A binder for this site has to cover greasy side chains while accommodating the polar and charged ones beside them. The target is an N-terminal phage integrase SAM-like domain-containing protein from Bacillota, and its largely helical site mixes leucine, isoleucine and methionine with glutamate, glutamine and histidine.

Target sequence: MTFADFIQLYMKDFEERVKPSTKANKVHPIELKIILFFGKKVLEGIKPTDVHKWQNELKNYRNKNSEGYSETYLRSINNQLTAIFNYAVKYYGLKENPCHKAGTSL

Starting binder, a 113-residue nanobody: QVQLQESGGGLVQPGGSLRLSCAASGTGFLSNFMGWYRQAPGKERELVASILGYTRIYYAESVEGRFTISRDNVKNTLYLQMNSLKPEDTAMYYCRDYITQSWGQGTQVTVSS

Computed backbone of the complex, before any changes:
């Protein structure tokens, strides 16, 4: 199954548990960045080197004003990806979380 | 490779409505991860709305309450319903498939009296 297939199951399970109709859709930018990079990849084929490459792309991003993401925001994005893969390890038979071996970039 | 084709743009008066459509052509299907973007002359392309999977729908602040993104899985079509149109909504509108990272060629929306 692809990461996109998996993330839909993850999102559905999370929504049914939490059910927040919150005032702001602040999670969208984080989910979009994750989906844009990992979406087409086979879930079990995602390696620590893929995670490291993704982390570097986020760290190097600059907007029209030459501003990058804050360290706190980068931490939040990485924590979200780690949580998604932990869920895959726990419930979907993924052998190990590739974020744990991605090195020191984040 | 998915080719995306937008339609439904045109010239409307302020306060008017349009519905944009985005369909896959060739051999592809739209993914469950789609978005609408717009680009006004001299401006950067900006996100207008997106739908991620079953339950995540997001709107830019400037269009919230006026625009509605939706998808018809039977027709394999993404929609953007645009109500209460303003001159500042004038732009080329593009759909994007986030899985294939494909863009459409765009459809022009012009809001002018």
């Amino acid at each position: 199954m692809t990461f996109a297939d998996f993330i839909q199951l993850y999102m559905k399970d999370f929504e049914e548990r939490v059910k927040p109709s919150t005032k702001a859709n602040k999670v969208h930018p984080i989910e979009l960045k994750i989906i844009l990079f990992f979406g087409k990849k086979v879930l079990e084929g995602i390696k620590p080197t893929d995670v490291h490459k993704w982390q570097n792309e986020l760290k190097n991003y600059r907007n029209k004003n030459s501003e990058g993401y804050s360290e706190t925001y980068l931490r939040s994005i990485n924590n979200q990806l780690t949580a998604i893969f932990n869920y895959a390890v726990k419930y979907y038979g993924l052998k190990e979380n590739p974020c744990h071996k991605a090195g020191t970039s984040l | 490779q998915v080719q995306l084709q937008e339609s439904g743009g045109g010239l409307v008066q302020p306060g008017g409505s349009l519905r944009l459509s985005c369909a896959a052509s060739g051999t592809g299907f739209l993914s469950n991860f789609m978005g609408w973007y717009r680009q006004a002359p001299g401006k950067e392309r900006e996100l207008v709305a997106s739908i991620l999977g079953y339950t995540r729908i997001y709107y830019a602040e400037s269009v919230e309450g006026r625009f509605t993104i939706s998808r018809d899985n039977v027709k394999n079509t993404l929609y953007l319903q645009m109500n209460s149109l303003k001159p500042e909504d004038t732009a080329m509108y593009y759909c994007r498939d986030y899985i294939t990272q494909s863009w459409g060629q765009g459809t022009q929306v012009t809001v002018s009296s």

Every structure and every effect on binding here comes from computation, not experiment. Residues are numbered sequentially along each chain, not by an antibody scheme. Each variant is made from the best design so far, called the parent, and compared with it.

## Variant 1: F33Y+R56I

The binder's F33, in CDR1, rests against target A4, I7, Q8 and I35. Its R56, in CDR2, lies along target M11 and forms salt bridges with E15 and E31.

In this variant, predicted recognition of the target is far poorer than in the parent, and the edits are dropped. No reliable binding arrangement emerges, so the effects of the added hydroxyl and the lost charge cannot be separated.

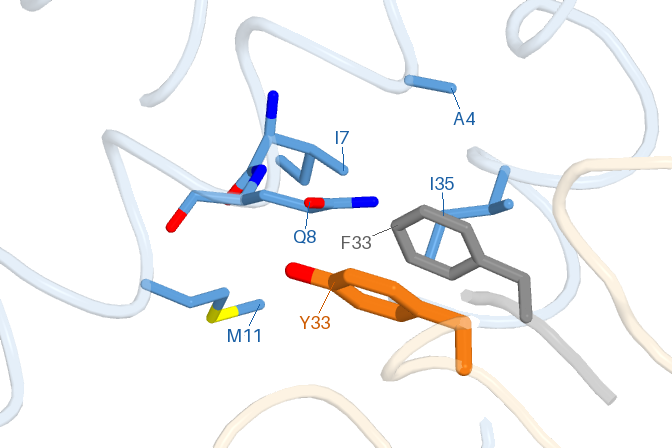
F33Y near target I7, Q8 and I35, with the old side chain gray, the new one orange and target residues blue. Throughout, dashed lines are the polar contacts of just the one model drawn; the text follows the consensus of the predictions, so the two can differ.

## Variant 2: R56F+Y58F

An aromatic ring replaces the binder's salt-bridging R56, while Y58, which touches target N25, V27 and H28, loses its hydroxyl.

Predicted binding after these edits: sharply reduced, so the parent stays. The new contacts are uncertain, though removing polar groups beside a partly polar surface may contribute.

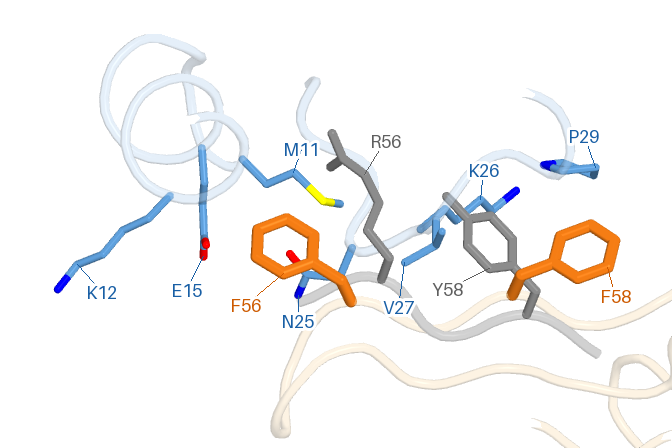
R56F+Y58F with target M11, E15, N25 and V27.

## Variant 3: F33L+Y98I

Two binder rings become branched aliphatic side chains: F33, by target I7 and I35, and Y98 in CDR3, which covers target L32 and L36.

Benchmarked against the parent, the variant ranks far lower for computed binding and is discarded. It finds no dependable placement. Perhaps these side chains, although hydrophobic, fit the surface less well than the rings.

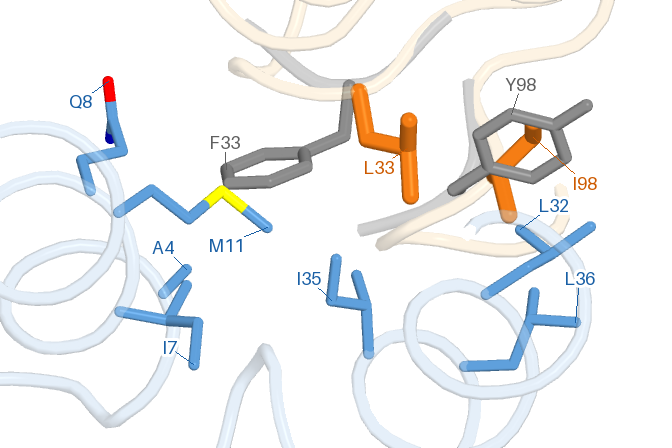
F33L+Y98I laid onto the parent's pose, with target I7, L32, I35 and L36.

## Variant 4: R56K+Y58E+Y98W

The binder keeps a positive charge where R56 meets target E15 and E31, swaps the ring by target H28 for an acid, and enlarges the ring on target L32 and L36.

Its modelled grip is greatly loosened, and the parent is kept. With no trustworthy structure, the loss cannot be traced to a particular contact.

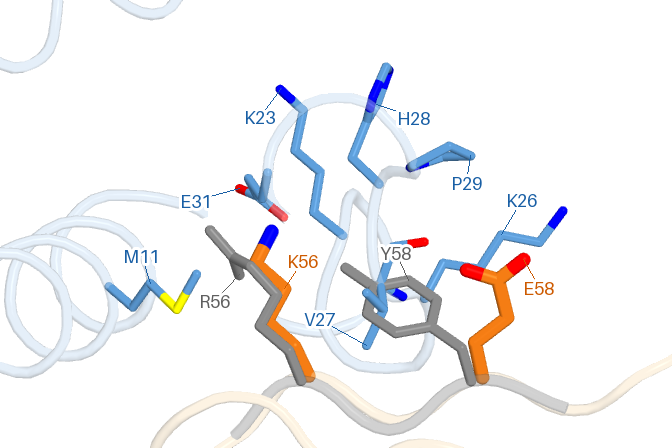
R56K+Y58E with target M11, V27, H28 and E31.

## Variant 5: R56N+Y58N

Asparagine replaces both the binder's R56, which reaches the target glutamates, and Y58, which lies against target N25, V27 and H28.

The variant is predicted to bind less strongly than the parent and is set aside. Its orientation is unresolved, but short amides may lack the reach of the original pair.

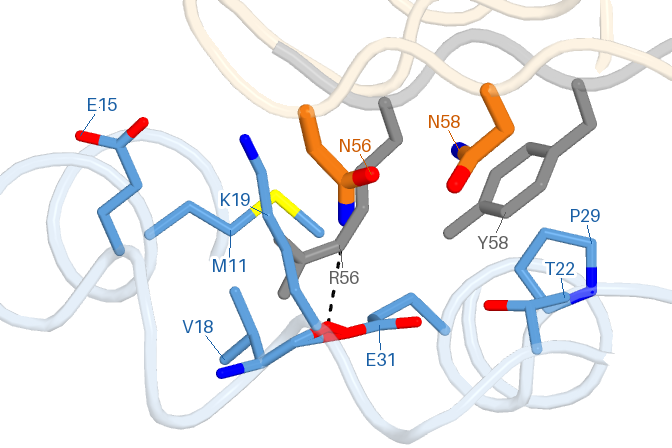
R56N+Y58N with target M11, E15, P29 and E31.

## Variant 6: F33Y+Y58F

The binder gains a hydroxyl on the ring facing target I7 and I35, and loses one from the ring beside target H28.

Expected affinity stands far below that of the parent, which is retained. No convincing complex forms to explain why such conservative edits cost so much.

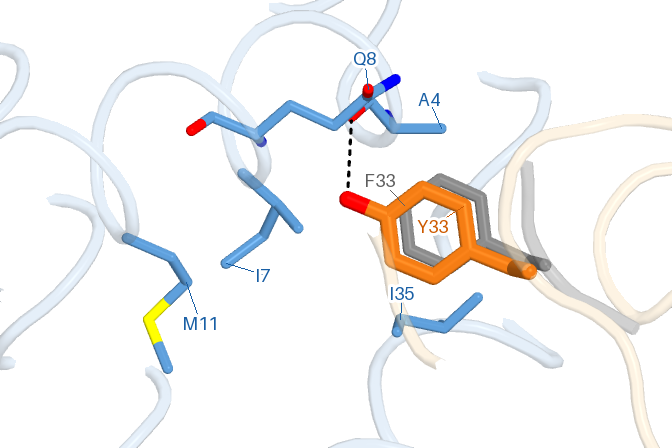
F33Y with target A4, I7, Q8, M11 and I35.

## Variant 7: N32D+S50R+R56K

The binder's N32 hydrogen-bonds to target Q8, its S50 hydrogen-bonds to target H28, and its R56 pairs with target E15 and E31.

With all three edited, modelled recognition is much poorer than in the parent, and the variant is dropped. Its geometry is uncertain. One possibility is that arginine is too large for the space serine occupies.

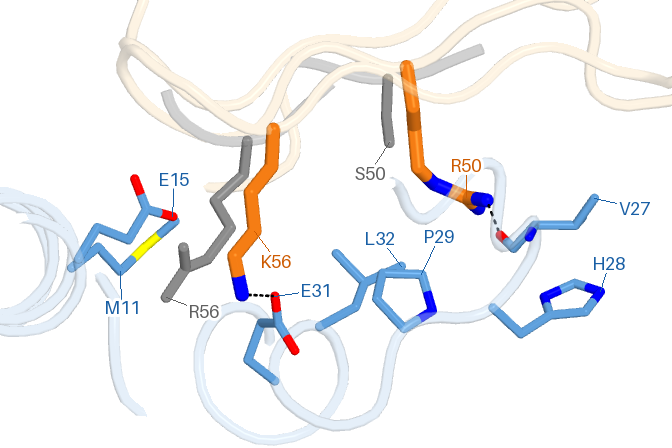
R56K+S50R with target E15, H28, E31 and L32.

## Variant 8: L52Y+I57V+Y58F

These edits all fall in the binder's CDR2. L52 touches target H28, I57 grazes target N25, and Y58 contacts target N25, V27 and H28.

Computed binding after the edits: greatly reduced, leaving the parent in place. The binder cannot be positioned with confidence. Crowding at position 52 and the missing hydroxyl at 58 are both plausible causes.

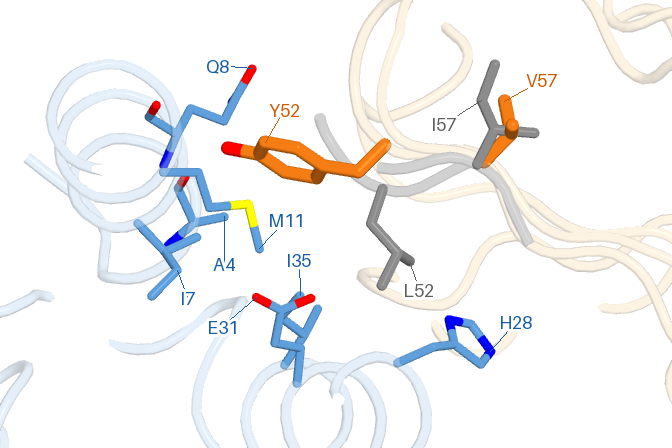
L52Y+I57V laid onto the parent's pose, with target M11, H28, E31 and I35.

## Variant 9: N32S+G53T

The binder's N32, hydrogen-bonded to target Q8, shortens to serine. G53, which only brushes that glutamine, gains a branched side chain.

Against the parent, the variant ranks lower for predicted binding and is not kept. S32 preserves the hydrogen bond and T53 meets target M11, but the binder shifts: F33 leaves target A4, and Y54 leaves target Q8. The new contact may not repay that disruption.

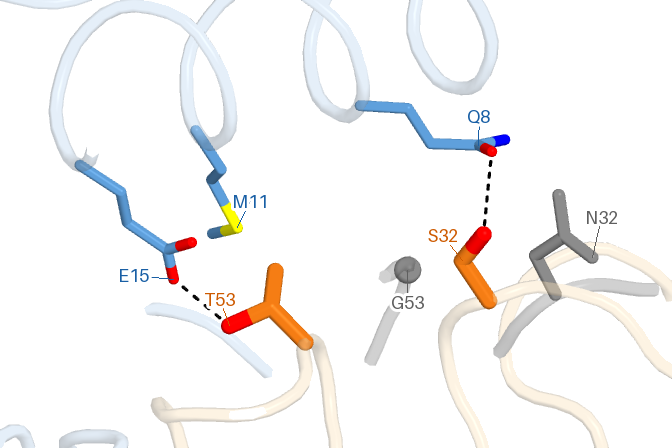
N32S+G53T with target Q8, M11 and E15.

## Variant 10: R96T+Y98W

The binder's CDR3 is altered at R96, which skims target L36, and at Y98, which sits on target L32 and L36.

Its predicted grip is loosened, so the parent stays. W98 still covers both leucines, while T96 makes no lasting contact. The binder moves, gaining contacts with target E15, H28 and P29, but its N32 loses target Q8 and its F33 loses target A4. Accommodating the larger ring may drive this trade.

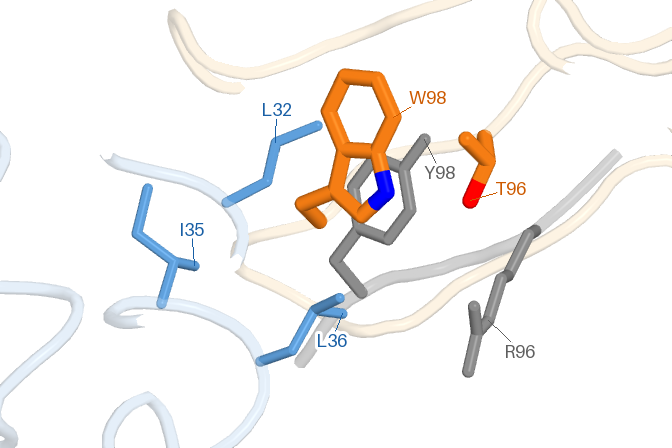
Y98W+R96T with target L32, I35 and L36.

## Variant 11: F33W+Y58S

The binder ring against target A4, I7, Q8 and I35 grows, while the one against target N25, V27 and H28 gives way to serine.

The variant is expected to bind far less strongly than the parent and is discarded. No clear binding mode appears. Extra bulk at one position or lost coverage at the other could be responsible.

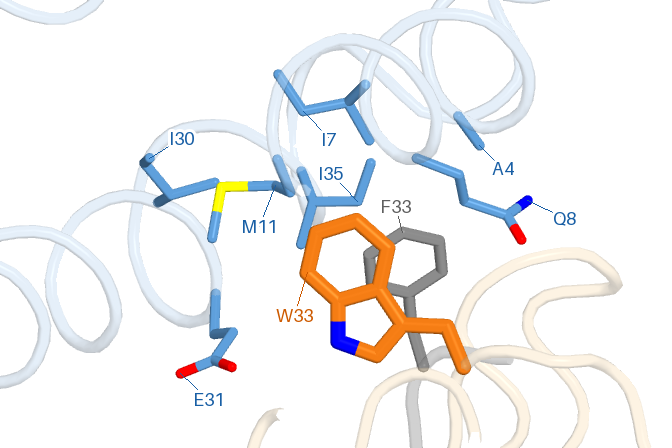
F33W with target I7, Q8, M11 and I35.

## Variant 12: Y54R+Y98F

The binder's Y54, a CDR2 residue touching target Q8, becomes arginine. Y98 sheds its hydroxyl beside target L32 and L36.

Predicted affinity stands above that of the parent, and both edits are carried forward. F98 keeps the leucine contacts, R54 has no stable partner, and binder R56 loses its salt bridge to target E15. The contacts alone do not explain the gain, although a plain hydrocarbon ring may suit the leucines better because it has no hydroxyl to pull out of water.

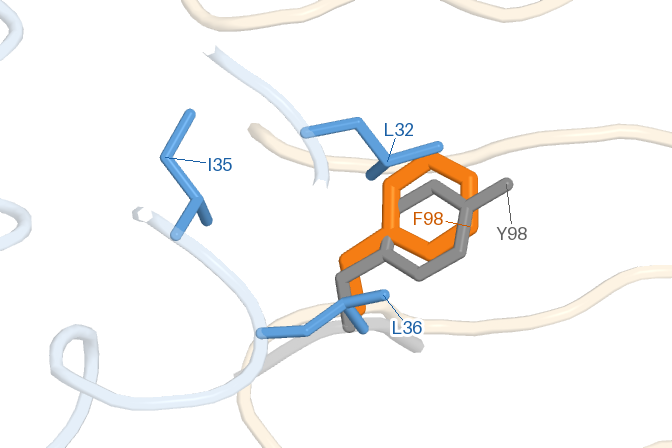
Y98F with target L32, I35 and L36.

## Variant 13: S50A+L52V

Two binder side chains are trimmed. S50 hydrogen-bonds to target H28, and in this parent L52 nestles among target H28, E31, L32 and I35.

Computed recognition is far poorer than in the parent, and neither edit is kept. A50 only grazes target L32, and V52 touches target V27 instead of the former cluster. Binder N32 and T55 also lose target Q8 and E15, respectively. The serine hydroxyl, the leucine's reach, or both seem to help seat CDR2.

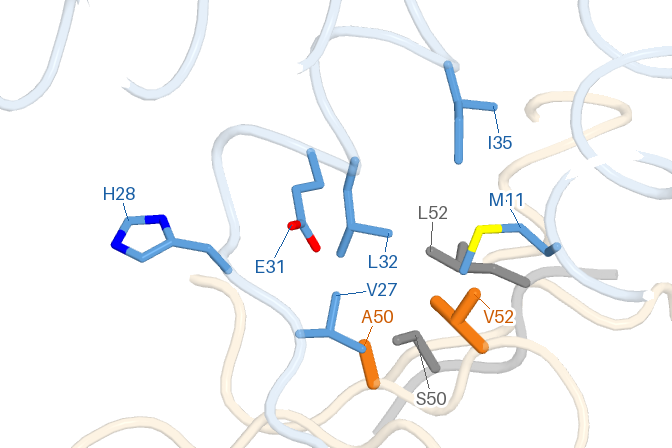
L52V+S50A with target V27, H28, E31, L32 and I35.

## Variant 14: F33S+T55K+R56S

Serine replaces the binder's F33, now against target A4, I7, Q8, M11 and I35, and its R56, which touches target M11 and pairs with E31. Binder T55, beside target E15, becomes lysine.

Predicted binding after these edits: improved, making this the new parent. S33 and K55 only brush target M11 and E15, respectively, but S56 makes backbone and side-chain hydrogen bonds with target H28. The binder shifts: its I99 trades target A4 for Q8, its Q101 reaches target K40, and its N32 releases target Q8. The bonds to the histidine may outweigh the lost packing and salt bridge, though no edit is tested alone.

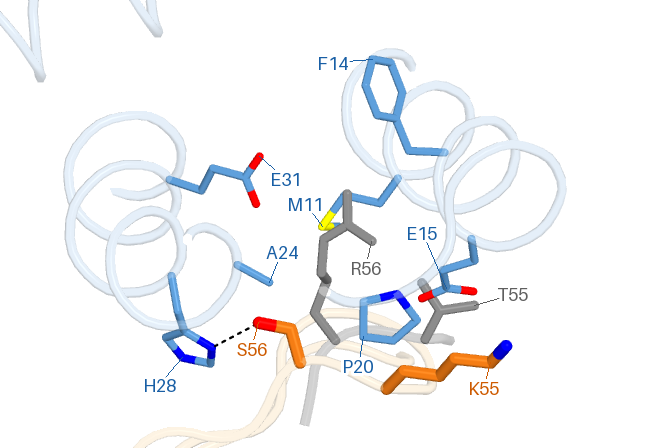
R56S+T55K with target M11, E15, H28 and E31.

## Variant 15: L52T+Y58T+R96I

Threonine replaces the binder's L52, among target H28, E31, L32 and I35, and its Y58, now on target H28 and P29. Binder R96, at the edge of target L36, becomes isoleucine.

Benchmarked against the parent, the variant ranks far lower for modelled binding and is dropped. It has no reliable placement, possibly because the threonines are too short to enclose the histidine.

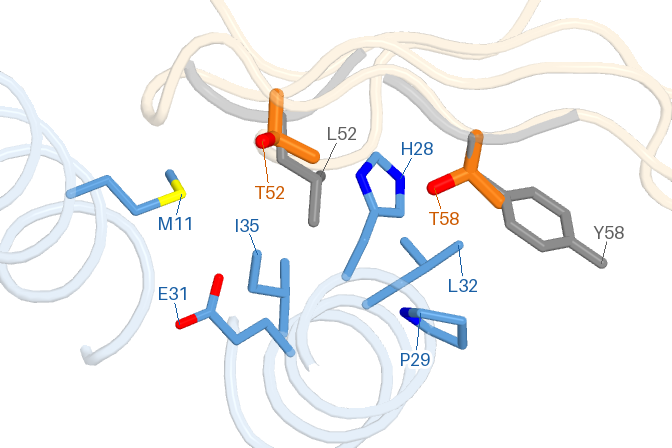
L52T+Y58T laid onto the parent's pose, with target H28, P29, L32 and I35.

## Variant 16: I51L+S56G

The binder is altered at I51, in glancing contact with target H28, and at S56, which hydrogen-bonds to the same residue.

Its computed grip is greatly loosened, so the parent remains. L51 stays marginal, and G56 keeps only the backbone hydrogen bond. New contacts from binder L52 to target M11 and from binder K55 to target E15 do not compensate. The lost hydroxyl and glycine's flexibility are likely contributors, though I51L may matter too.

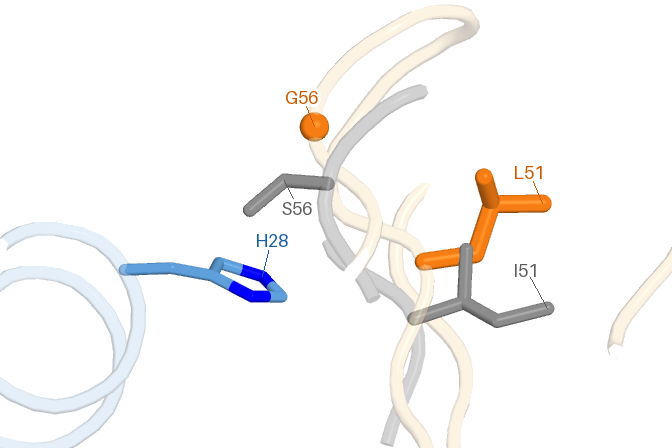
S56G+I51L with target H28.

## Variant 17: S50R+Y58N

The binder's S50, hydrogen-bonded to target H28, becomes long and charged. Its Y58, over target H28 and P29, becomes a small amide.

The variant is predicted to bind much less strongly than the parent and is set aside. Its contacts are unresolved, but crowding the histidine while removing its aromatic neighbor is a plausible explanation.

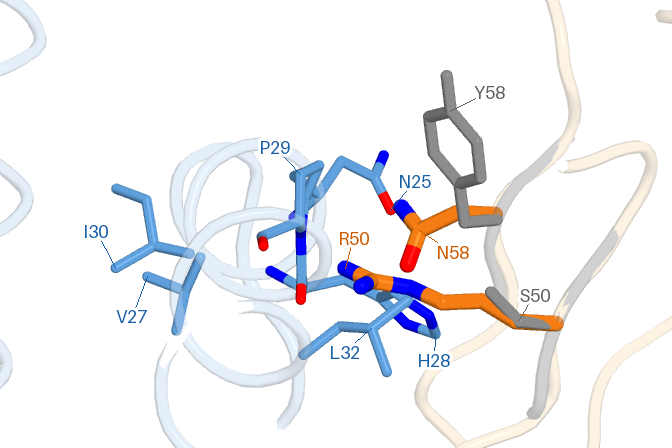
S50R+Y58N laid onto the parent's pose, with target V27, H28, P29 and L32.

## Variant 18: S33Y+M34A

In the binder's CDR1, S33 scarcely reaches target M11 and becomes tyrosine. M34, which has no consistent target contact, becomes alanine.

Expected affinity stands above that of the parent, and both edits are carried forward. Y33 lies against target Q8 and M11, while binder K55 and R96 settle onto target P20 and L36, respectively. The ring probably fills space left by serine, and A34 may help indirectly. Tyrosine also appears here in variants 1 and 6, which fare poorly, so its value may depend on the surrounding residues.

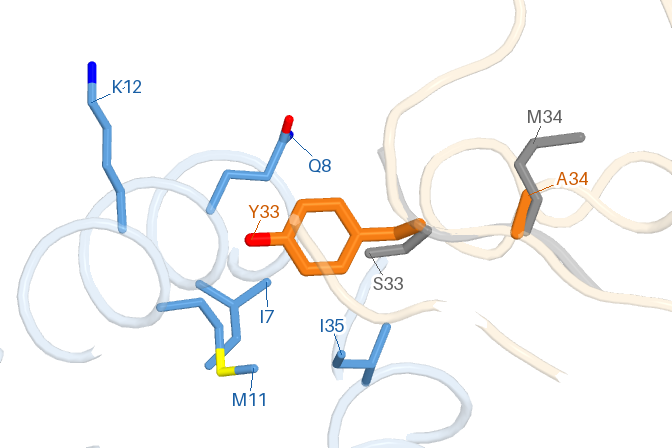
S33Y+M34A with target I7, Q8, M11 and I35.

## Variant 19: I51Y+F98Y

Tyrosine replaces the binder's I51, which skims target H28, and its F98, which covers target L32 and L36.

Predicted recognition is far poorer than in the parent, and the edits are dropped. Y98 keeps the leucine contacts, while Y51 only brushes target L32. The binder shifts and picks up contacts elsewhere, but its S50 loses the hydrogen bond to target H28, and its L52 leaves target H28 and E31. That disturbance probably accounts for the loss, and either edit could contribute.

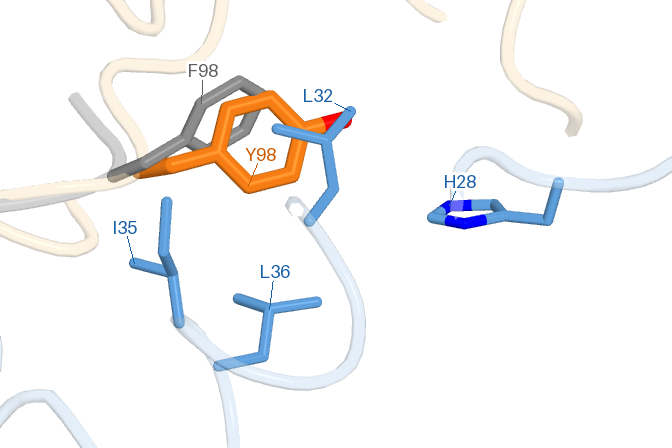
F98Y with target H28, L32, I35 and L36.

## What this target asks of a binder

The best design is variant 18, which carries F33Y+M34A+Y54R+T55K+R56S+Y98F relative to the start. Its predicted binding is far better than the starting design's, and its interface is modelled with confidence.

Final sequence: QVQLQESGGGLVQPGGSLRLSCAASGTGFLSNYAGWYRQAPGKERELVASILGRKSIYYAESVEGRFTISRDNVKNTLYLQMNSLKPEDTAMYYCRDFITQSWGQGTQVTVSS

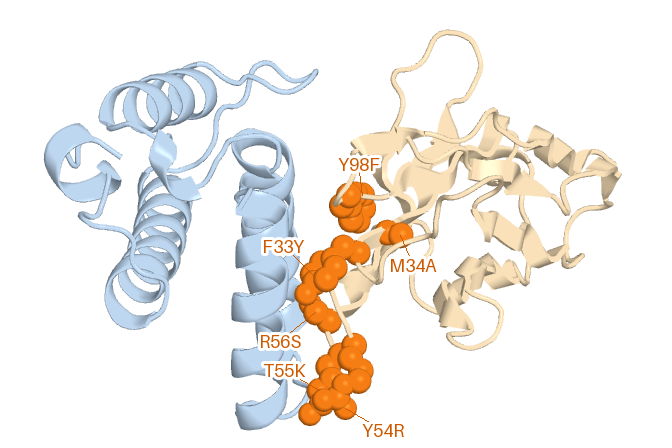
The whole final complex, with the target pale blue, the binder pale orange and side chains that differ from the start as orange spheres.

The predictions favor a CDR2 fitted closely around target H28. Small hydroxyl side chains at binder positions 50 and 56 hydrogen-bond to it. Binder L52 spans target H28, E31, L32 and I35, while binder Y58 covers target H28 and P29. Every variant that alters S50, L52 or Y58 ranks lower, although each also carries other edits.

On target L32 and L36, the favored partner is phenylalanine at binder position 98, supported by R96 and by Q101, which hydrogen-bonds to the target L36 backbone. Binder Y33 and I99 supply an aromatic and an aliphatic surface for target A4, Q8 and M11. Binder R54 and K55 meet target E15 through hydrogen bonds involving backbone, and the starting salt bridges appear dispensable in this arrangement.

The predictions argue against combinations that put arginine at binder position 50, resize the leucine at 52, strip the serine at 56 to glycine, replace the tyrosine at 58 or enlarge the ring at 98. They favor small hydrogen-bonding side chains at the target's histidine, with closely fitted hydrophobic ones around it.